Designing a nanobody against a four-helix bundle protein

The target is a four-helix bundle protein. The site is a mostly helical surface where leucines and other nonpolar side chains lie among acidic residues and histidines.

Target sequence: MRDFRKYDVWALSHQLALEVYKITSEFPSSEKFQLTSQMQRAAYSIPSNIAEGCGRDSDKDFNRFLHIALGSAHELEYFFILAKDLSFINVQKQKEL

Starting nanobody: QVQLQESGGGLVQAGGSLRLSCAASGRTLRIPYTGWFRQAPGKEREFVAAITRVGGLTKYVDSVKGRFTISRDNSKNTVYLEMNSLKPEDTAVYYCGAPEEFSLNLDIEEDYKYWGQGTQVTVSS

The two are predicted to dock like this:
């Protein structure tokens, strides 16, 4: 149906997921199965849901998966704030994200 | 239910700099990205730059790369366009826009549903 690789929102959200994996690799090991895993899941859920929506035949299903991706983006935004407040990332880095 | 207002336009000599602001109010948490477009006299409105709310990821039209920087401060619901090394061909009315819903590409004018009134940028040689 749609080639997700051609779209800005997939390409950019993929880059964001890679950046989140890079950032969370510096988090304390005590967070490996907690904040680290939740941030990484929220991050890769964005491009994965865009890709799934692109594979759907109907515009209704396509739009449903885009809304799921948007929800993951909001969740990730919260996690960036939390990571800053826990001092896992600095204020400047959080503002960039 | 999103209102956008641009500011910061003006008259500047070639080589100079200006910083535009786009302040958003209303249901701003639903805005996934904000874009800047410009319209020169007698021309179609063209994409300039866009930035995502989450991640701060950017796209620029080739003609402004290296000269313009888009940024945002989510706590102020404001997006900025810092324009350096301005040329007479940058003269235009600059508009900020936002989509109503998440869409696939940041540079598609038709996906932008909310628009500011525009701010004039004039670059004299």
């Amino acid at each position: 149906m749609r080639d997700f690789r051609k779209y800005d929102v997939w390409a950019l959200s993929h880059q964001l997921a890679l950046e989140v994996y890079k950032i969370t690799s510096e988090f304390p090991s005590s967070e490996k199965f907690q904040l680290t895993s939740q941030m990484q899941r929220a991050a890769y859920s964005i491009p994965s849901n865009i890709a799934e929506g692109c594979g759907r035949d109907s515009d209704k299903d396509f739009n449903r998966f885009l809304h799921i991706a948007l929800g993951s983006a909001h969740e990730l935004e919260y996690f960036f704030i939390l990571a800053k407040d826990l001092s896992f990332i600095n204020v400047q880095k959080q503002k960039e994200l | 239910q999103v209102q956008l207002q641009e500011s910061g336009g003006g008259l500047v000599q070639a080589g100079g700099s200006l910083r535009l602001s786009c302040a958003a109010s209303g249901r701003t948490l639903r805005i996934p990205y904000t874009g800047w477009f410009r319209q020169a006299p007698g021309k179609e409105r063209e994409f300039v730059a866009a930035i995502t709310r989450v991640g701060g990821l950017t796209k620029y039209v080739d003609s402004v790369k290296g000269r313009f920087t888009i940024s945002r401060d989510n706590s102020k619901n404001t997006v900025y366009l810092e324009m350096n090394s301005l040329k007479p061909e940058d003269t235009a009315v600059y508009y900020c826009g936002a989509p109503e819903e998440f869409s696939l590409n940041l540079d598609i004018e038709e996906d932008y549903k909310y628009w500011g009134q525009g701010t004039q940028v004039t670059v004299s040689s």

Residues are numbered sequentially along each chain, with no antibody numbering scheme. All structures and outcomes here are computed, and none has been confirmed by experiment.

The nanobody's three binding loops are CDR1, CDR2 and CDR3. At the start, CDR2 reaches the target's Leu12, Leu16, Glu77 and Leu97, while CDR3 runs alongside the target's Tyr7, Asp8 and Val9. Each candidate is made from, and compared with, the best design so far, called the parent.

The first candidate has alanine in place of Gly56, isoleucine in place of Leu57 and aspartate in place of Glu101, and is probably a far worse binder. In the parent's CDR2, Gly56 grazes the target's Glu96 and Leu97, and Leu57 rests on its Leu12 and Leu16. Glu101, in CDR3, makes no lasting contact. The candidate has no reliable docked position, and this comparison cannot assign blame.

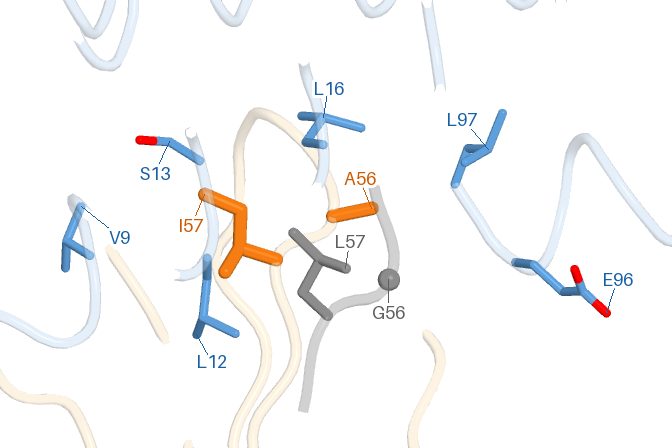
Isoleucine at 57 and alanine at 56 with the target's Leu12, Leu16, Glu96 and Leu97, old side chains in gray, new in orange and target residues in blue. Dashes in these pictures mark polar contacts in a single prediction; a bond that most other predictions lack is treated as absent in the text.

The nanobody bearing arginine in place of Gly56 is predicted to engage the target far less tightly than the parent. The light touch on the target's Glu96 and Leu97 gives way to an uncertain placement. Arginine might pair with a glutamate, but this spot may lack room for it.

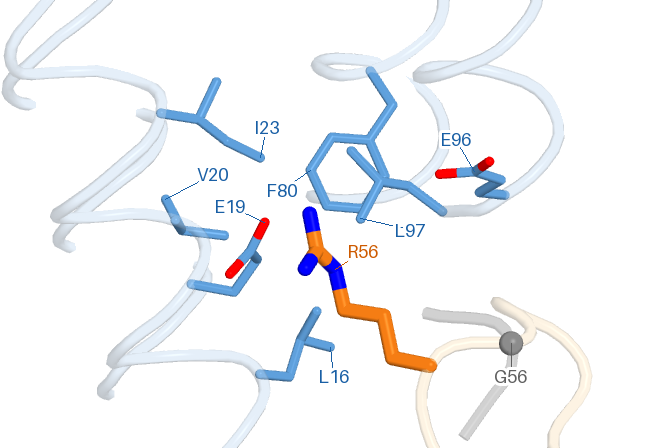
Arginine at 56, laid onto the parent's pose, with the target's Glu19, Phe80, Glu96 and Leu97.

With isoleucine alone in place of Leu57, the complex is expected to form far less readily. Leucine's fit against the target's Leu12 and Leu16 has no dependable counterpart. Isoleucine is just as greasy but branches next to the backbone, so shape is the likely problem.

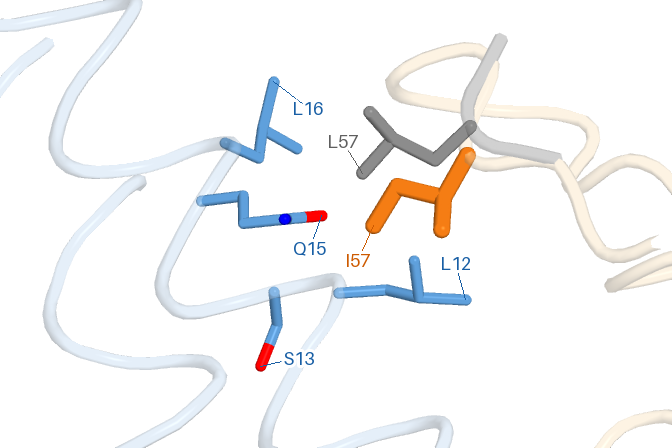
Isoleucine at 57, laid onto the parent's pose, with the target's Leu12 and Leu16.

For alanine in place of Pro99, estimated affinity is far below the parent's, and the docking becomes uncertain. This CDR3 proline has no stable hold on the target, so contacts do not explain the loss. Its rigid ring may help shape the loop.

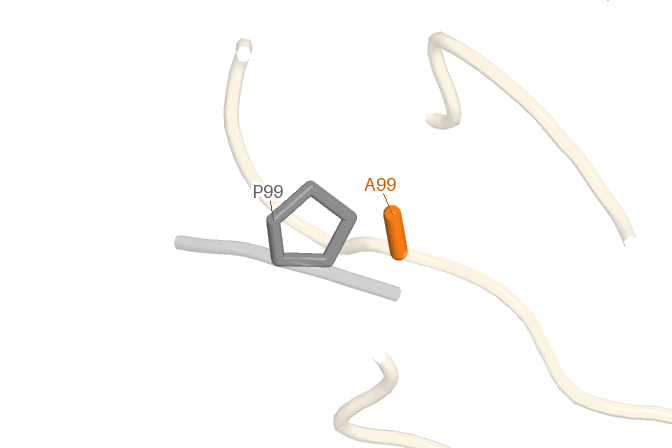
Alanine in place of Pro99, with no target residue close enough to draw.

When alanine alone is introduced in place of Gly56, predicted binding declines sharply, with no convincing placement near the target's Glu96 and Leu97. Since both a methyl group and arginine are costly, the loop probably needs glycine's small size or backbone freedom.

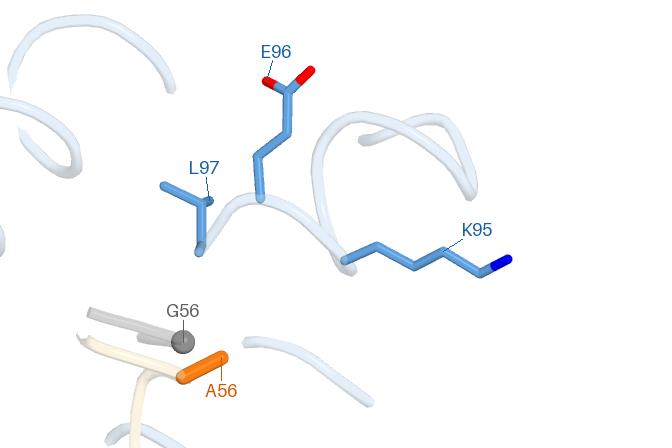
Alanine at 56 with the target's Lys95, Glu96 and Leu97.

Phenylalanine in place of Gly55 probably makes a far worse binder. This CDR2 glycine hydrogen-bonds, backbone to backbone, with the target's Leu97, whereas the candidate finds no clear fit. A bulky ring may prevent that close approach.

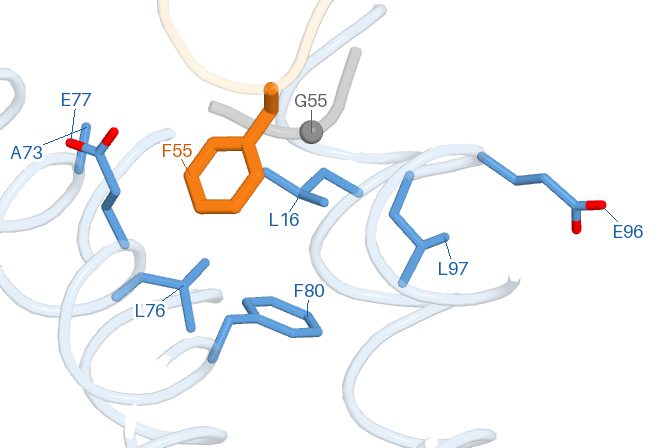
Phenylalanine at 55 with the target's Ala73, Glu77, Phe80 and Leu97.

The candidate bearing glutamine in place of Leu57 is predicted to engage the target more tightly than the parent. Glutamine still lies against the target's Leu12 and Leu16, while the nanobody's Leu104 loses touch with the side of the target's Val9. The contacts offer no clear reason for the gain, though glutamine, unlike isoleucine, is unbranched beside the backbone and can turn a polar tip toward water. This candidate becomes the parent.

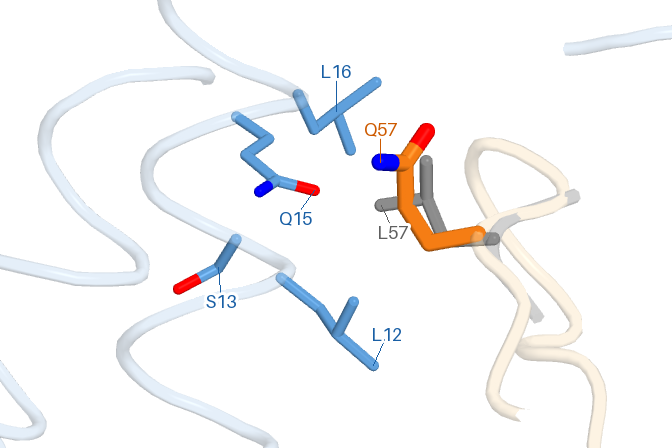
Glutamine at 57 with the target's Leu12, Gln15 and Leu16.

If aspartate goes in place of Lys59, the complex is expected to form far less readily. The CDR2 lysine leans on the target's Asp8 and makes a salt bridge, a pairing of opposite charges. The candidate cannot be placed with confidence, plausibly because attraction turns into repulsion.

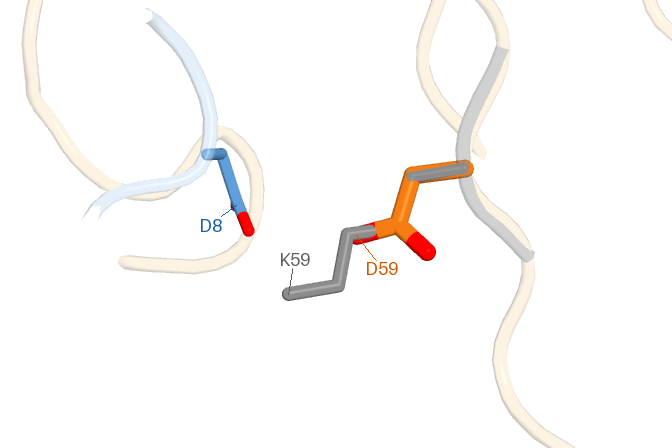
Aspartate at 59, laid onto the parent's pose, with the target's Asp8.

With aspartate in place of Phe102, estimated affinity falls far below the parent's. The CDR3 ring sits against the target's Val9 and Ile50, and no trustworthy complex emerges without it. A short, charged side chain is probably ill suited to these oily neighbors.

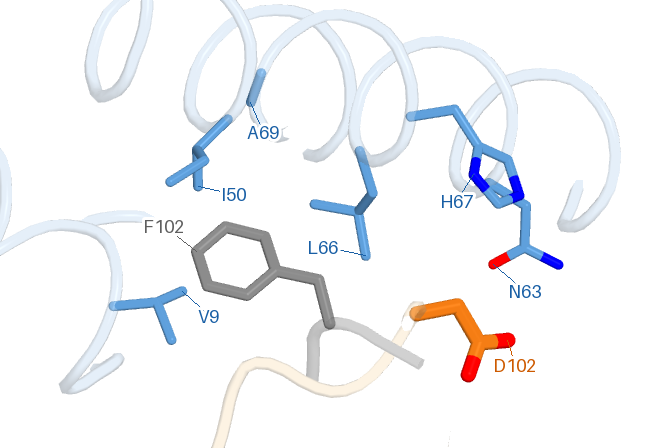
Aspartate at 102, laid onto the parent's pose, with the target's Val9, Ile50 and Leu66.

When tyrosine is introduced in place of Leu29, predicted binding holds steady. Either side chain at this CDR1 position only brushes the target's His74, so the larger ring seems to have little to gain or disturb. The parent stays.

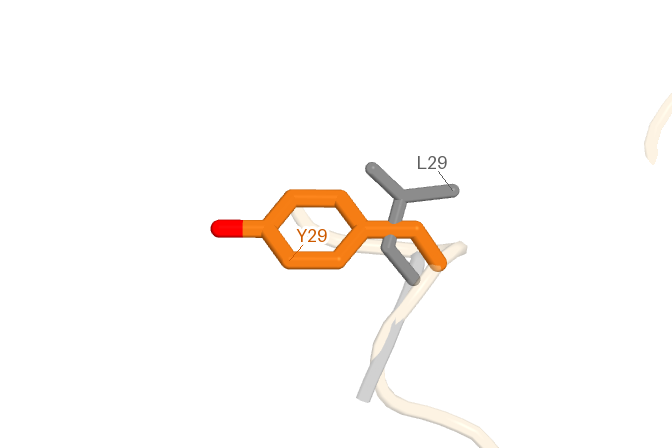
Tyrosine in place of Leu29, with no target residue close enough to draw.

Glutamate in place of Pro32 probably makes a better binder. The CDR1 proline scarcely reaches the target's Leu70, while glutamate lies against it and hydrogen-bonds to the target's His74. Its carbon stem and polar tip seem to suit this mixed patch. The nanobody's Phe102 leaves the target's Ile50 and now rests on its Leu66 and Leu70. This substitution is carried forward.

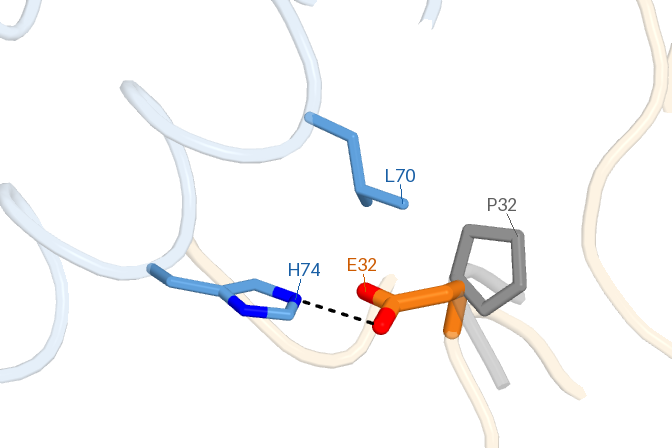
Glutamate at 32 with the target's Leu70 and His74.

The nanobody bearing tyrosine in place of Phe102, asparagine in place of Leu104 and histidine in place of Leu106 is predicted to engage the target far less tightly, and its position is unresolved. In the parent, Leu104 nestles against the target's Tyr7, Phe62 and Leu66 and bonds through its backbone to Asp8 and Val9. The nanobody's Leu106 covers the target's Leu12. All three substitutions add polarity to nonpolar contacts, a plausible shared cause, but none is isolated.

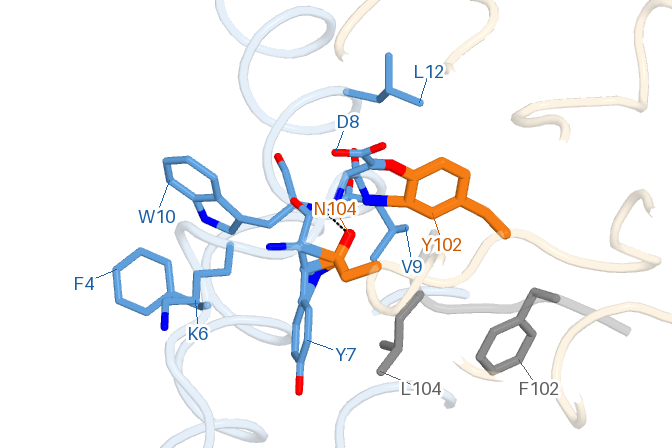
Asparagine at 104 and tyrosine at 102 with the target's Tyr7, Asp8 and Val9.

With valine in place of Leu106, the complex is expected to form about as readily. Valine keeps the backbone hydrogen bond to the target's Asp8 and the contact with its Leu12, and also leans on Asp8. The nanobody's Thr52 gains contact with Leu12, while its Leu104 slips off the target's Leu66. These shifts may cancel, and the parent is retained.

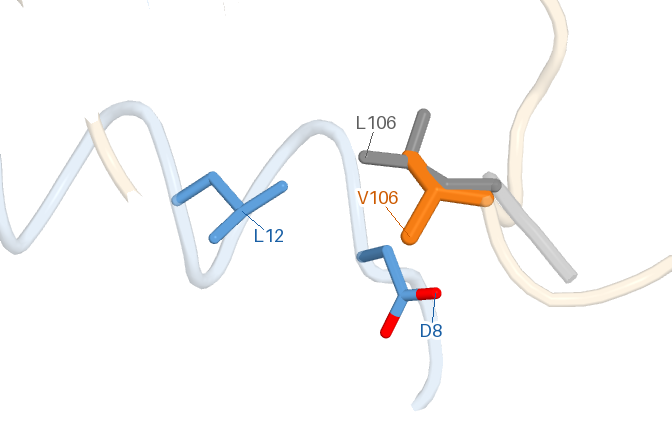
Valine at 106 with the target's Asp8 and Leu12.

For methionine in place of Arg53, leucine in place of Gly55 and leucine in place of Gln57, estimated affinity is far lower than the parent's. Methionine gives up arginine's salt bridge to the target's Glu77. Leucine at 55 trades the backbone bond with the target's Leu97 for contact with its Ala73, Leu76, Glu77 and Phe80, and leucine at 57 adds the target's Ser13. Elsewhere, the nanobody's Glu32 loses its contacts, and framework Arg72 loses a hydrogen bond to the target's Lys95. The extra packing apparently cannot repay these losses, though no single substitution can be blamed.

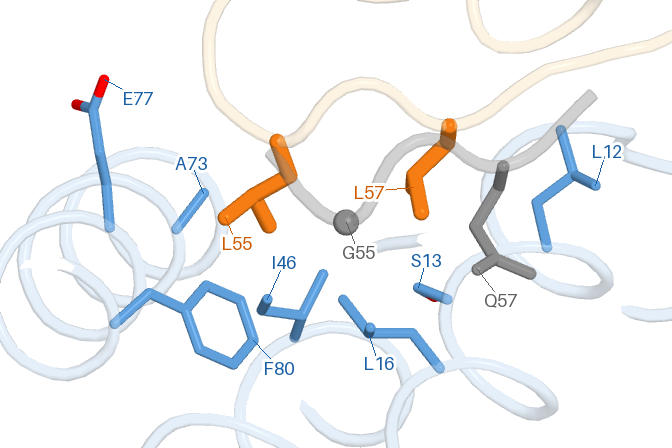
Leucines at 55 and 57 with the target's Leu12, Leu16, Glu77 and Phe80.

When isoleucine is introduced in place of Arg30, phenylalanine in place of Leu104 and proline in place of Asn105, predicted binding drops steeply and the docking is unreliable. The parent's Arg30, in CDR1, hydrogen-bonds to the target's His74 and pairs with its Glu77, which isoleucine cannot do. The parent's Asn105 lies on the target's Tyr7 and Asp8 and bonds to the Asp8 backbone. Proline could distort this stretch and phenylalanine could crowd it, but their separate effects are unknown.

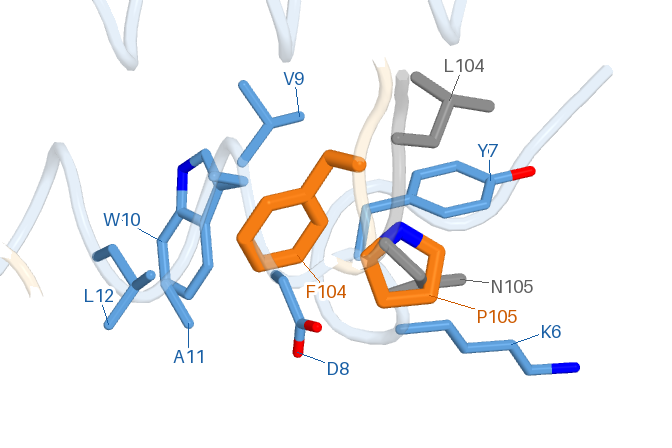
Phenylalanine at 104 and proline at 105, laid onto the parent's pose, with the target's Tyr7, Asp8 and Val9.

Aspartate in place of Glu32 probably makes a worse binder. The charge is the same, but the side chain is one carbon shorter. It only skims the target's Leu70 and loses the hydrogen bond to His74, suggesting that reach matters here.

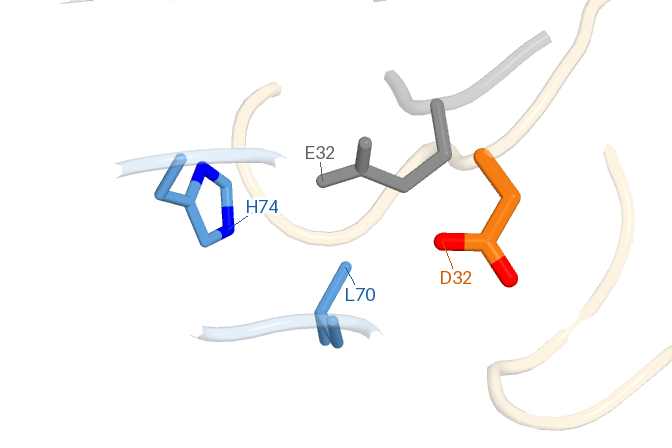
Aspartate at 32 with the target's Leu70 and His74.

The candidate bearing tyrosine in place of Gln57, histidine in place of Lys59 and lysine in place of Asn105 is predicted to engage the target far less tightly. No credible arrangement replaces the parent's contacts with the target's Leu12, Leu16, Tyr7 and Asp8. Histidine, shorter and mostly neutral, would be a poor stand-in for lysine opposite Asp8, but the other substitutions may matter as much.

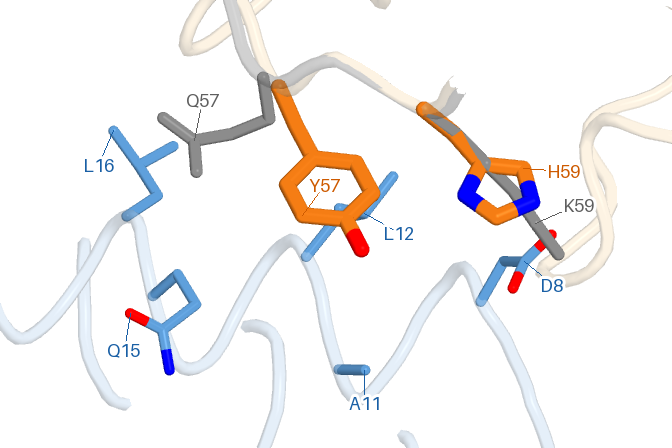
Tyrosine at 57 and histidine at 59, laid onto the parent's pose, with the target's Asp8, Leu12 and Leu16.

With phenylalanine in place of Tyr33, isoleucine in place of Val54 and leucine in place of Phe102, the complex is expected to form more readily. In CDR1, Phe33 just reaches the target's Val9, where tyrosine had no consistent contact. Ile54 keeps the target's Ala73 and Glu77 and adds His74, while Leu102 keeps its Leu66 and Leu70 and adds His67. The nanobody's Leu104 regains its packing against Val9, although Glu32 loses its hydrogen bond. A closer nonpolar fit may explain the gain, which belongs to the set as a whole. All three are kept.

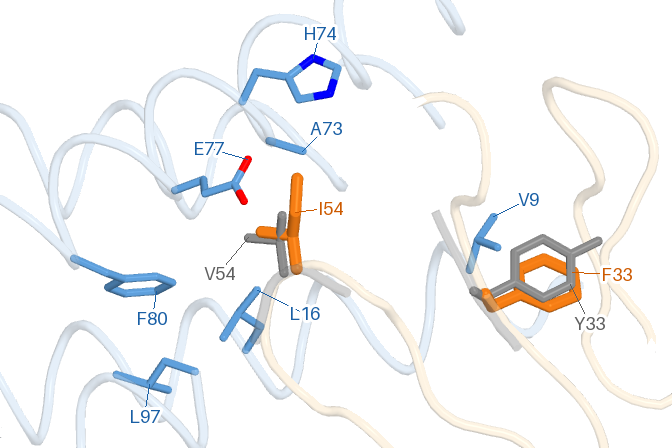
Isoleucine at 54 and phenylalanine at 33 with the target's Val9, Ala73, His74 and Glu77.

That candidate is the best overall, carrying Glu32, Phe33, Ile54, Gln57 and Leu102. Its interface is confidently modelled, and it is predicted to bind far better than the starting nanobody.

Final sequence: QVQLQESGGGLVQAGGSLRLSCAASGRTLRIEFTGWFRQAPGKEREFVAAITRIGGQTKYVDSVKGRFTISRDNSKNTVYLEMNSLKPEDTAVYYCGAPEELSLNLDIEEDYKYWGQGTQVTVSS

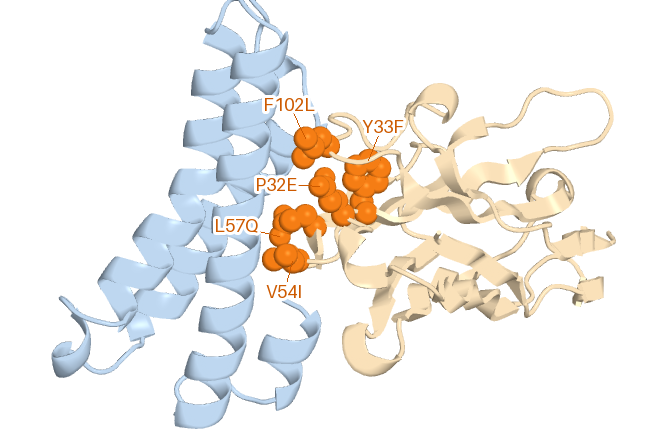
The whole final complex, with the target in pale blue, the nanobody in pale orange and side chains that differ from the start as orange spheres.

For this target, the predictions favor a CDR3 that hydrogen-bonds along Asp8 and Val9, using the nanobody's Leu104, Asn105 and a leucine or valine at 106, with a nonpolar residue at 102 facing the target's Leu66 and Leu70. They favor positive charges at 53 and 59, opposite the target's Glu77 and Asp8, though only 59 is tested alone. Glutamine suits 57, glutamate has the reach for 32, and a branched nonpolar side chain fits at 54. They disfavor replacing Gly55, Gly56 or Pro99, putting isoleucine at 57, and placing aspartate at 32, 59 or 102.